# Editing a nanobody against a Dehalogenimonas TfoX domain protein

The target is the TfoX N-terminal domain-containing protein from Dehalogenimonas.

Target sequence: MKWEKCSTELSATLAAATAGSPAQKRMMFGCPAYFINDNMVTGVHQSNIILRLSEADRRSMFKEFDEAAPFEPFSGRSMKEYLALPAVVSDNSTVFQSWLSKAFG

Starting nanobody, numbered sequentially rather than by an antibody scheme: QVQLQESGGGLVQAGGSLRLSCAASGSINSDHIMGWYRQAPGKEREFVAAIDWDGRTDYADSVKGRFTISRDNAKNTVYLQMNSLKPEDTAVYYCAVQRFGRSYFEYWGQGTQVTVSS

The predicted pose of the binder on its target:
């Protein structure tokens, strides 16, 4: 996986969407990550918003969106609990908010 | 279980260089981030540098351009090359390991003293 700067646009979008939430923000390699109970719930990696979702919610996302992908921050390694949101989801405020609320759950 | 052992600390004159090493025994995999923290007397422990499995690095502003972190995944070892050292770099330097997606460090080394004389 190549080293790329995380999207400043998505970082701002996620900051606005998480305002007032109980999540703790940390910058990791220059990218925002939001934690609840010591686990990342959401964050930005390169050109994607990342969500931690239940197995059932991940299955639903994969059924609905062909472009959804497992999160792979490292070469050849997917983080099973996480999804990289496709642009069709993150660019649609209503759809994005619905899925974000599932990650906070 | 992972154990971390730092080495390479010591006394050096301002402007000098030191290279710290941190060897991990046990299982380190590709979702682990390795890093360096430091603590001066009377101060809180602070972030210095981190490196992920693919070699992506992050640095505290106070050390950017002077310190370089690197890792050798085959040896489970991380290094911190410290150049242009200043008296304010004097601290105990700790190696730490964090799993990606966690906000806590699973393993800490015992620390190595770095003292920079003016």
């Amino acid at each position: 996986m190549k080293w790329e700067k995380c999207s400043t646009e998505l970082s701002a979008t996620l900051a606005a969407a998480t305002a007032g939430s109980p999540a703790q923000k940390r910058m990791m390699f220059g990218c925002p990550a939001y934690f609840i109970n010591d686990n990342m719930v959401t964050g930005v990696h390169q050109s994607n918003i990342i969500l931690r979702l239940s197995e059932a919610d991940r299955r639903s996302m994969f059924k609905e969106f062909d472009e959804a992908a497992p999160f792979e921050p490292f070469s050849g390694r997917s983080m099973k609990e996480y999804l990289a949101l496709p642009a069709v989801v993150s660019d649609n405020s209503t759809v994005f908010q619905s899925w974000l609320s599932k990650a906070f759950g | 279980q992972v154990q971390l052992q730092e080495s390479g600390g010591g006394l050096v004159q301002a402007g000098g260089s030191l290279r710290l090493s941190c060897a991990a025994s046990g299982s380190i995999n590709s979702d682990h981030i390795m890093g360096w923290y430091r603590q001066a007397p009377g101060k809180e422990r602070e972030f210095v540098a981190a490196i992920d499995w693919d070699g992506r690095t992050d640095y505290a502003d106070s050390v950017k351009g002077r310190f370089t972190i690197s890792r050798d995944n085959a040896k489970n070892t991380v290094y911190l090359q410290m150049n242009s050292l200043k008296p304010e770099d004097t601290a105990v330097y700790y190696c730490a390991v964090q799993r990606f997606g966690r906000s806590y460090f699973e393993y800490w080394g015992q620390g190595t003293q770095v003292t920079v004389s003016s």

All structures and binding outcomes here come from computation, not from experiments.

## 1. D54→P and F100→I

The starting nanobody is the first reference, the design a variant is built on and compared with. Its D54 in CDR2 touches target F74 and hydrogen-bonds to S75, while its F100 in CDR3 sits among target M40, F71, F74 and M79.

With D54→P and F100→I, the variant comes out behind in the prediction and has no reliable pose. Proline lacks aspartate's hydrogen-bonding group and isoleucine covers less surface than phenylalanine, so either edit could be responsible.

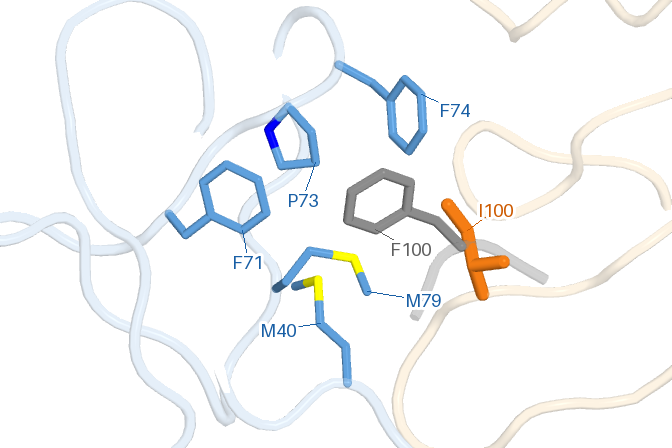
F100→I overlaid on the reference pose near target M40, F71, F74 and M79, with the old side chain gray, the new one orange and target residues blue. Each close-up shows one of several predicted models, with close polar atoms joined by dashes; the discussion ignores those that don't recur across predictions.

## 2. G101→K and R102→G

These edits change neighbors in CDR3. Binder G101 shares a backbone hydrogen bond with target M40, and binder R102 hydrogen-bonds to target N39.

The modelled interaction gets weaker, and the binder's placement is uncertain. A lysine may crowd the backbone pairing, and glycine at 102 has no side chain to offer N39.

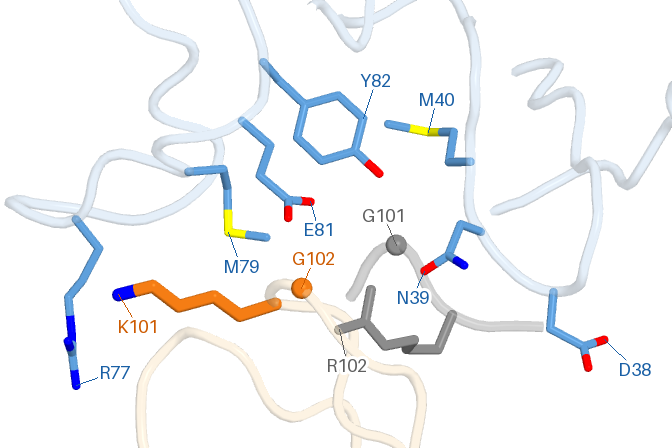
G101→K and R102→G overlaid on the reference pose, with target D38, N39, M40 and M79.

## 3. D54→V and Y104→P

Valine replaces binder D54, which contacts target F74 and S75, and proline replaces binder Y104, which rests against target D38.

The pair is expected to hurt, and no trustworthy complex emerges. Valine cannot make side-chain hydrogen bonds and proline could distort CDR3, but their effects cannot be separated.

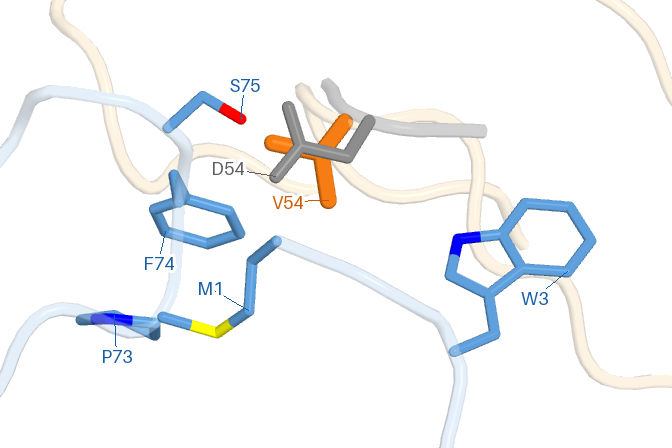
D54→V overlaid on the reference pose beside target W3, F74 and S75.

## 4. S30→R

In CDR1, arginine replaces binder S30, which touches and hydrogen-bonds to target R77.

The variant scores about level with the reference and is not kept. Binder R30 still touches target R77 but makes no hydrogen bond to it, and binder R99 now lies near that like-charged residue. The serine's hydrogen bond therefore seems to contribute little.

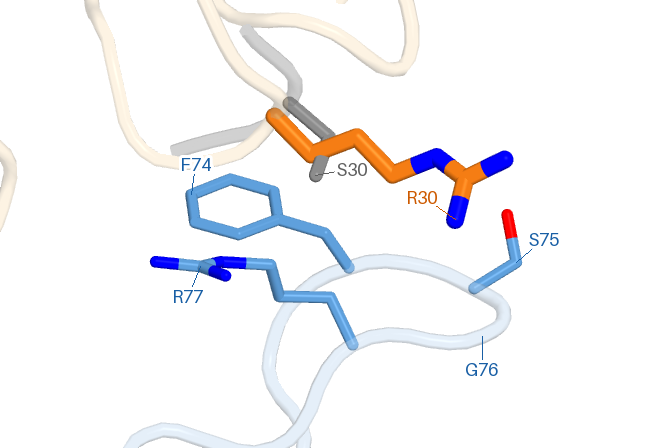
S30→R near target F74, S75, G76 and R77.

## 5. Y104→W

This single edit enlarges the binder's aromatic side chain next to target D38.

It underperforms in silico, leaving no dependable pose to inspect. Perhaps the bulkier indole fits poorly beside this small, charged loop residue.

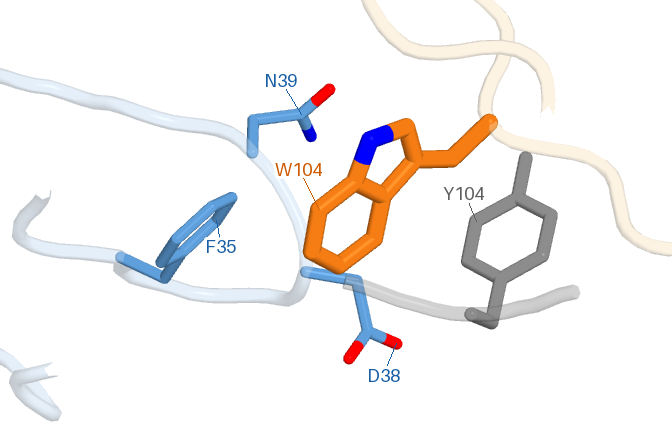
Y104→W overlaid on the reference pose near target F35, D38 and N39.

## 6. R102→K and Y104→T

Binder R102, the partner of target N39, becomes lysine and keeps its charge. Binder Y104, lying against target D38, becomes the smaller threonine.

This variant comes out ahead in the prediction and becomes the reference. K102 keeps the hydrogen bond to target N39 and also touches D38. T104 hydrogen-bonds to target D38 through both backbone and side chain, and binder S103 adds a backbone bond there, although binder D54 loses contact with target F74. The richer polar network around D38 is a likely explanation, with neither edit tested alone.

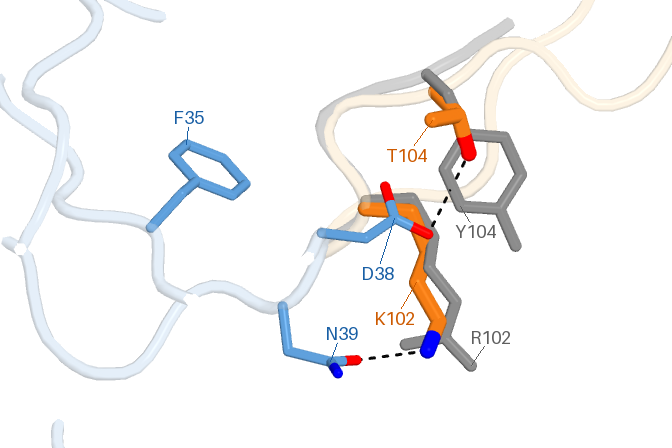
R102→K and Y104→T beside target F35, D38 and N39.

## 7. G101→I

Isoleucine puts a branched side chain on binder position 101, where glycine pairs with the backbone of target M40.

The variant scores far below the reference and cannot be placed with confidence. Because the edit stands alone, it points to a need for glycine, probably for its small size or the backbone angles it permits.

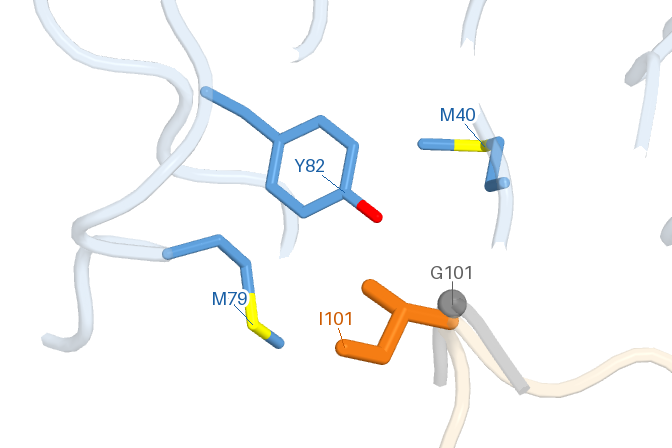
G101→I near target M40, M79 and Y82.

## 8. I33→D and R56→P

Binder I33 in CDR1 and R56 in CDR2 both lean on target F29. They become aspartate and proline, respectively.

The modelled interaction gets much weaker, with no settled binding geometry. A carboxylate is a poor partner for the face of a phenyl ring, and proline removes a long side chain while constraining CDR2. Either could disrupt the fit around F29.

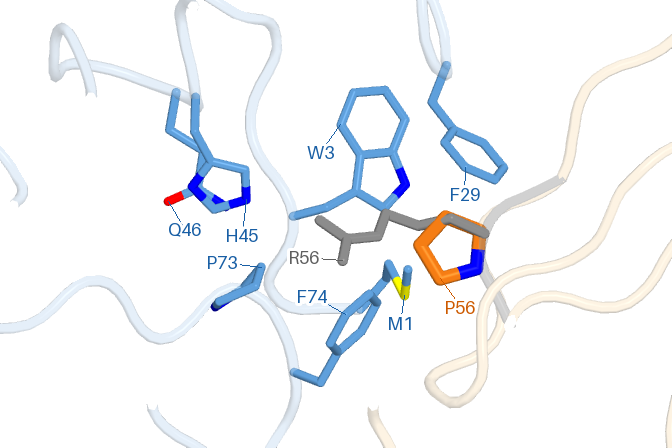
R56→P overlaid on the reference pose, with target W3, F29 and F74.

## 9. F100→Q and K102→R

Glutamine replaces binder F100, which nestles among target M40, F71, P73, F74 and M79. Binder K102, in contact with target D38 and N39, returns to arginine.

The result falls far behind in the prediction, and its pose is unresolved. Since the starting complex accommodates arginine at 102, suspicion falls mainly on putting a polar amide into a hydrophobic patch, though this variant does not isolate that change.

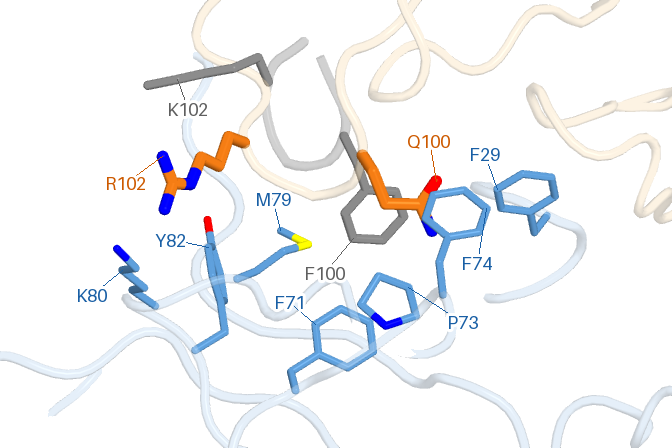
F100→Q and K102→R, with target F71, P73, F74 and M79.

## 10. T57→M and G101→T

Binder T57, which only grazes target F29, becomes methionine. Binder G101, the backbone partner of target M40, becomes threonine.

Together the edits underperform in silico and yield no reliable contacts. Threonine branches close to the backbone, as isoleucine does, so crowding at 101 is plausible. The methionine's effect is unknown.

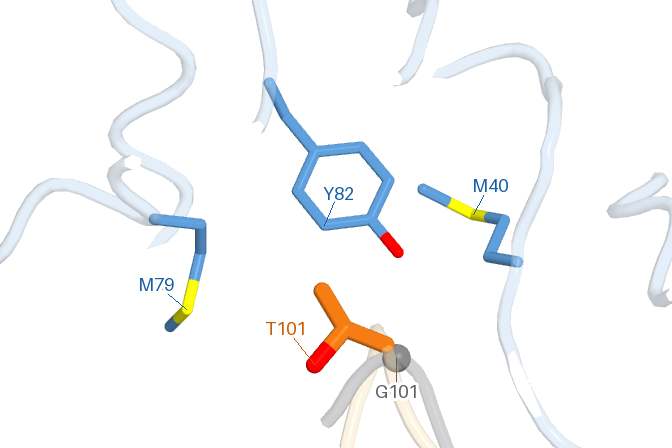
G101→T beside target M40, M79 and Y82.

## 11. T104→G

This edit removes the side chain of binder T104, a residue that touches and hydrogen-bonds to target D38.

It is expected to hurt badly, and the model cannot position the binder with confidence. Glycine gives up the hydroxyl and the contact surface, and it may also leave this part of CDR3 too flexible.

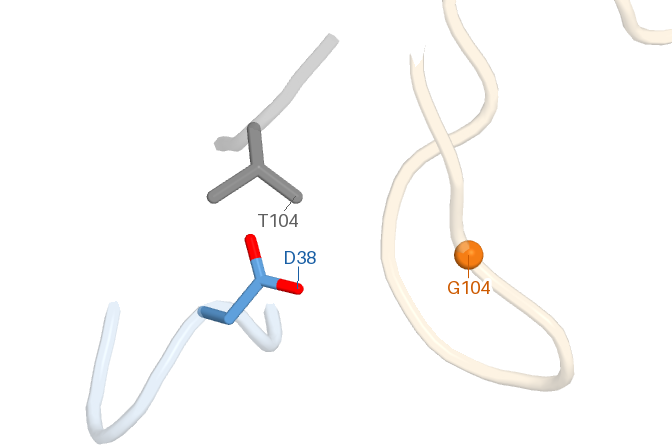
T104→G overlaid on the reference pose next to target D38.

## 12. S103→L

Leucine replaces binder S103, which touches target F35 and D38 and hydrogen-bonds to D38 through both backbone and side chain.

The modelled interaction gets stronger, so L103 joins K102 and T104 in the reference. The hydroxyl's bond disappears, but the backbone bonds survive, and leucine reaches target Q24 and R26 as well as F35 and D38. Binder D54 also regains contact with target F74. Covering more of the target's strand surface apparently outweighs the lost polar contact.

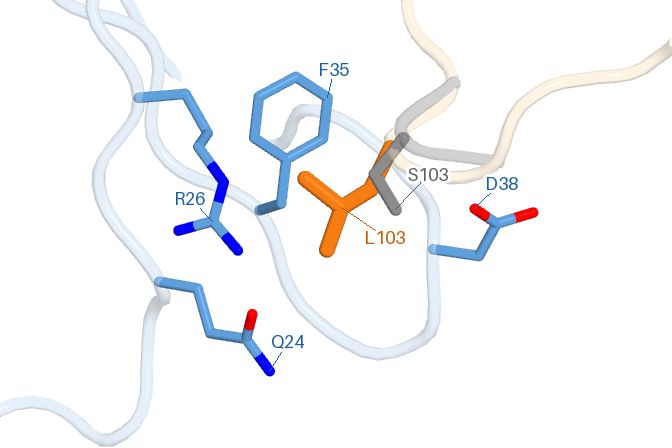
S103→L among target Q24, R26, F35 and D38.

## 13. I33→Q and R56→Y

Binder I33 and R56, both resting on target F29, become glutamine and tyrosine, respectively.

The variant outperforms the reference in silico, and both edits carry forward. In a shifted pose, Q33 hydrogen-bonds to target R26 and the M27 backbone and touches M28, while Y56 lies against target F29 and G30. Target R26 gains a salt bridge with binder D58 and contact with binder F47, and binder D52 hydrogen-bonds to the target's F29 backbone.

In exchange, binder A50 leaves target F29, and binder D52 and D54 leave target F74. The new network around R26 probably more than compensates, but the credit belongs to the pair of edits.

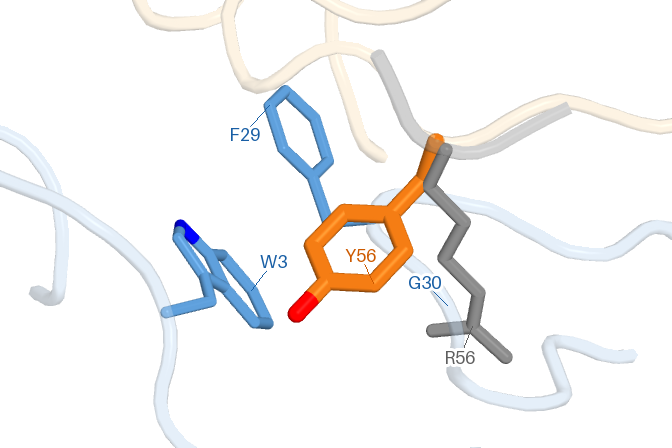
R56→Y near target W3, F29 and G30, with the earlier binder overlaid on the new pose.

## 14. Q33→F and D52→Y

Aromatic residues replace binder Q33, which engages target R26, M27 and M28, and binder D52, which touches target F29 and bonds to its backbone.

The variant scores far below the reference. F33 keeps only the contact with target M28, and Y52 touches target F29 and F74 without the backbone bond. Binder Y37, F47 and D58 all lose their hold on target R26. Gains elsewhere, including binder W53 against target F74, seem unable to replace that largely polar network.

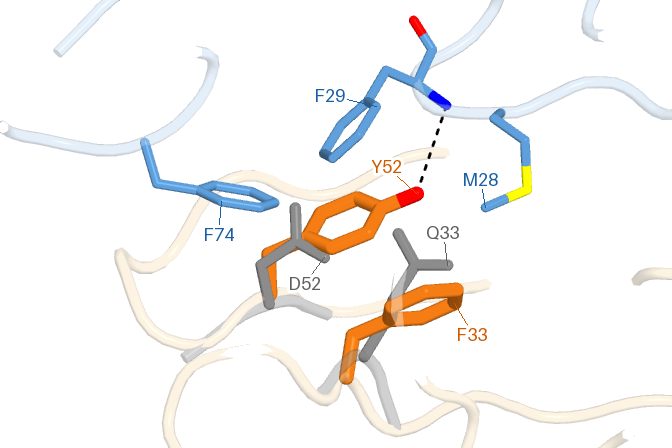
Q33→F and D52→Y near target M28, F29 and F74, with the reference overlaid on the new pose.

## 15. Q33→Y

Here binder Q33 changes alone, putting tyrosine where the amide hydrogen-bonds to target R26 and the M27 backbone.

The modelled interaction gets much weaker, and the pose moves. Y33 lies against target M28 and F29 without those bonds, and binder Y37 and F47 disengage from target R26. Binder D31 loses its salt bridge to target R77, though binder D54 gains a bond to target S75. Tyrosine's hydroxyl apparently cannot reproduce the geometry of glutamine's flexible amide.

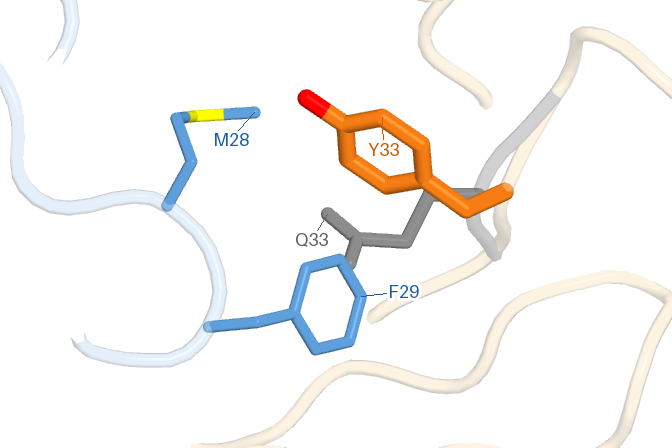
Q33→Y beside target M28 and F29, with the reference overlaid on the new pose.

## 16. Y56→N

A short amide replaces the ring of binder Y56, which covers target F29 and G30.

This variant comes out far behind in the prediction. The pose shifts, and N56 only brushes target K2, W3 and F29. Binder Q33 and A50 settle against target F29, with Q33 losing its contacts to target R26, M27 and M28. This suggests that Y56 helps hold the orientation in which Q33 can make its hydrogen bonds.

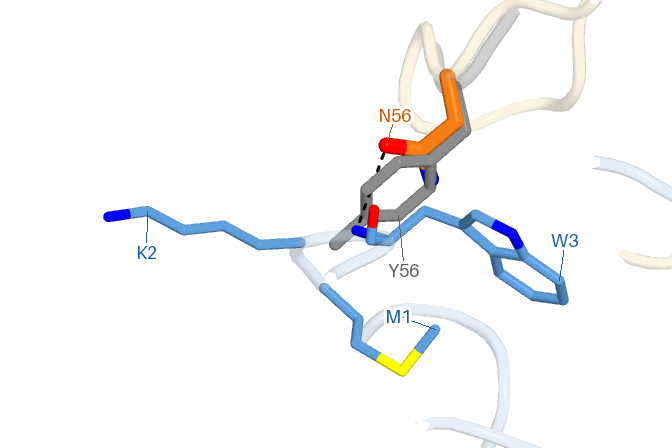
Y56→N near target M1, K2 and W3, with the reference overlaid on the new pose.

## 17. G101→Y and K102→V

Tyrosine replaces binder G101, paired with the target's M40 backbone, and valine replaces binder K102, hydrogen-bonded to target N39.

The combination is expected to hurt substantially. Y101 makes broad contact, including with target M28, M40, F71 and M79, and hydrogen-bonds to target H45. However, the M40 backbone bond and the N39 bond are gone, and V102 hardly reaches target F35. Binder F100 loses target M40, and binder Q33 loses target M27 and M28. The new ring may be taking surface that other binder residues already use, although the valine could share the blame.

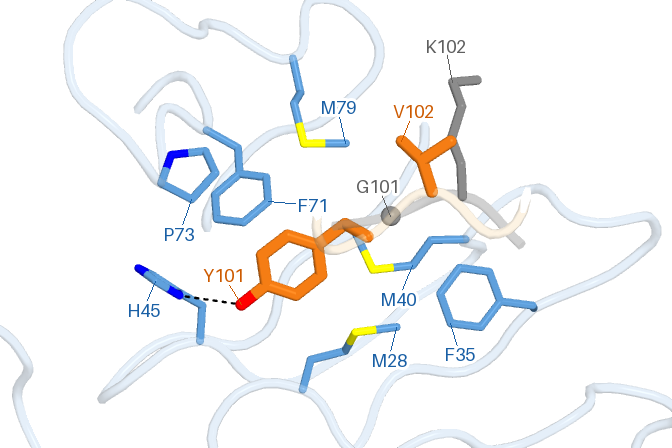
G101→Y and K102→V, with target M28, F35, M40, H45 and F71.

## The resulting design

Variant 13 is the best overall and comes out far ahead of the starting nanobody, with a confidently predicted interface. It carries I33→Q, R56→Y, R102→K, S103→L and Y104→T.

Final sequence: QVQLQESGGGLVQAGGSLRLSCAASGSINSDHQMGWYRQAPGKEREFVAAIDWDGYTDYADSVKGRFTISRDNAKNTVYLQMNSLKPEDTAVYYCAVQRFGKLTFEYWGQGTQVTVSS

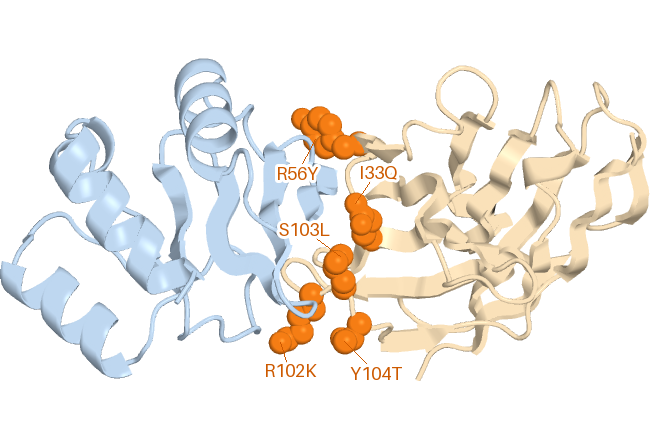
The whole final complex, with the target pale blue, the binder pale orange and side chains that differ from the start as orange spheres.

## What the predictions favor for this target

In CDR3, the predictions favor a hydrophobic anchor followed by close backbone pairing. Binder F100 sits among target W3, M28, F29, M40, F71, F74 and M79, while binder G101 and L103 pair with the backbones of target M40 and D38. Leucine at 103 also covers target F35. Lysine at 102 bonds to target N39, and threonine at 104 offers a compact polar side chain beside target D38, though their advantage is only seen together.

The other favored region centers on target R26 through G30. It suits a hydrogen-bonding amide at binder 33 and an aromatic ring at binder 56. Binder D52 bonds to the target's F29 backbone, while binder D58 and framework residues Y37 and F47 surround target R26.

Single edits argue against isoleucine at binder 101, glycine or tryptophan at 104, tyrosine at 33 and asparagine at 56. Every variant that replaces G101 or F100 or introduces proline also does worse in the prediction, although the F100 and proline evidence comes entirely from paired edits. Extra bulk is expected to help where it preserves the backbone pairing and the R26 network, and is best avoided where it displaces them.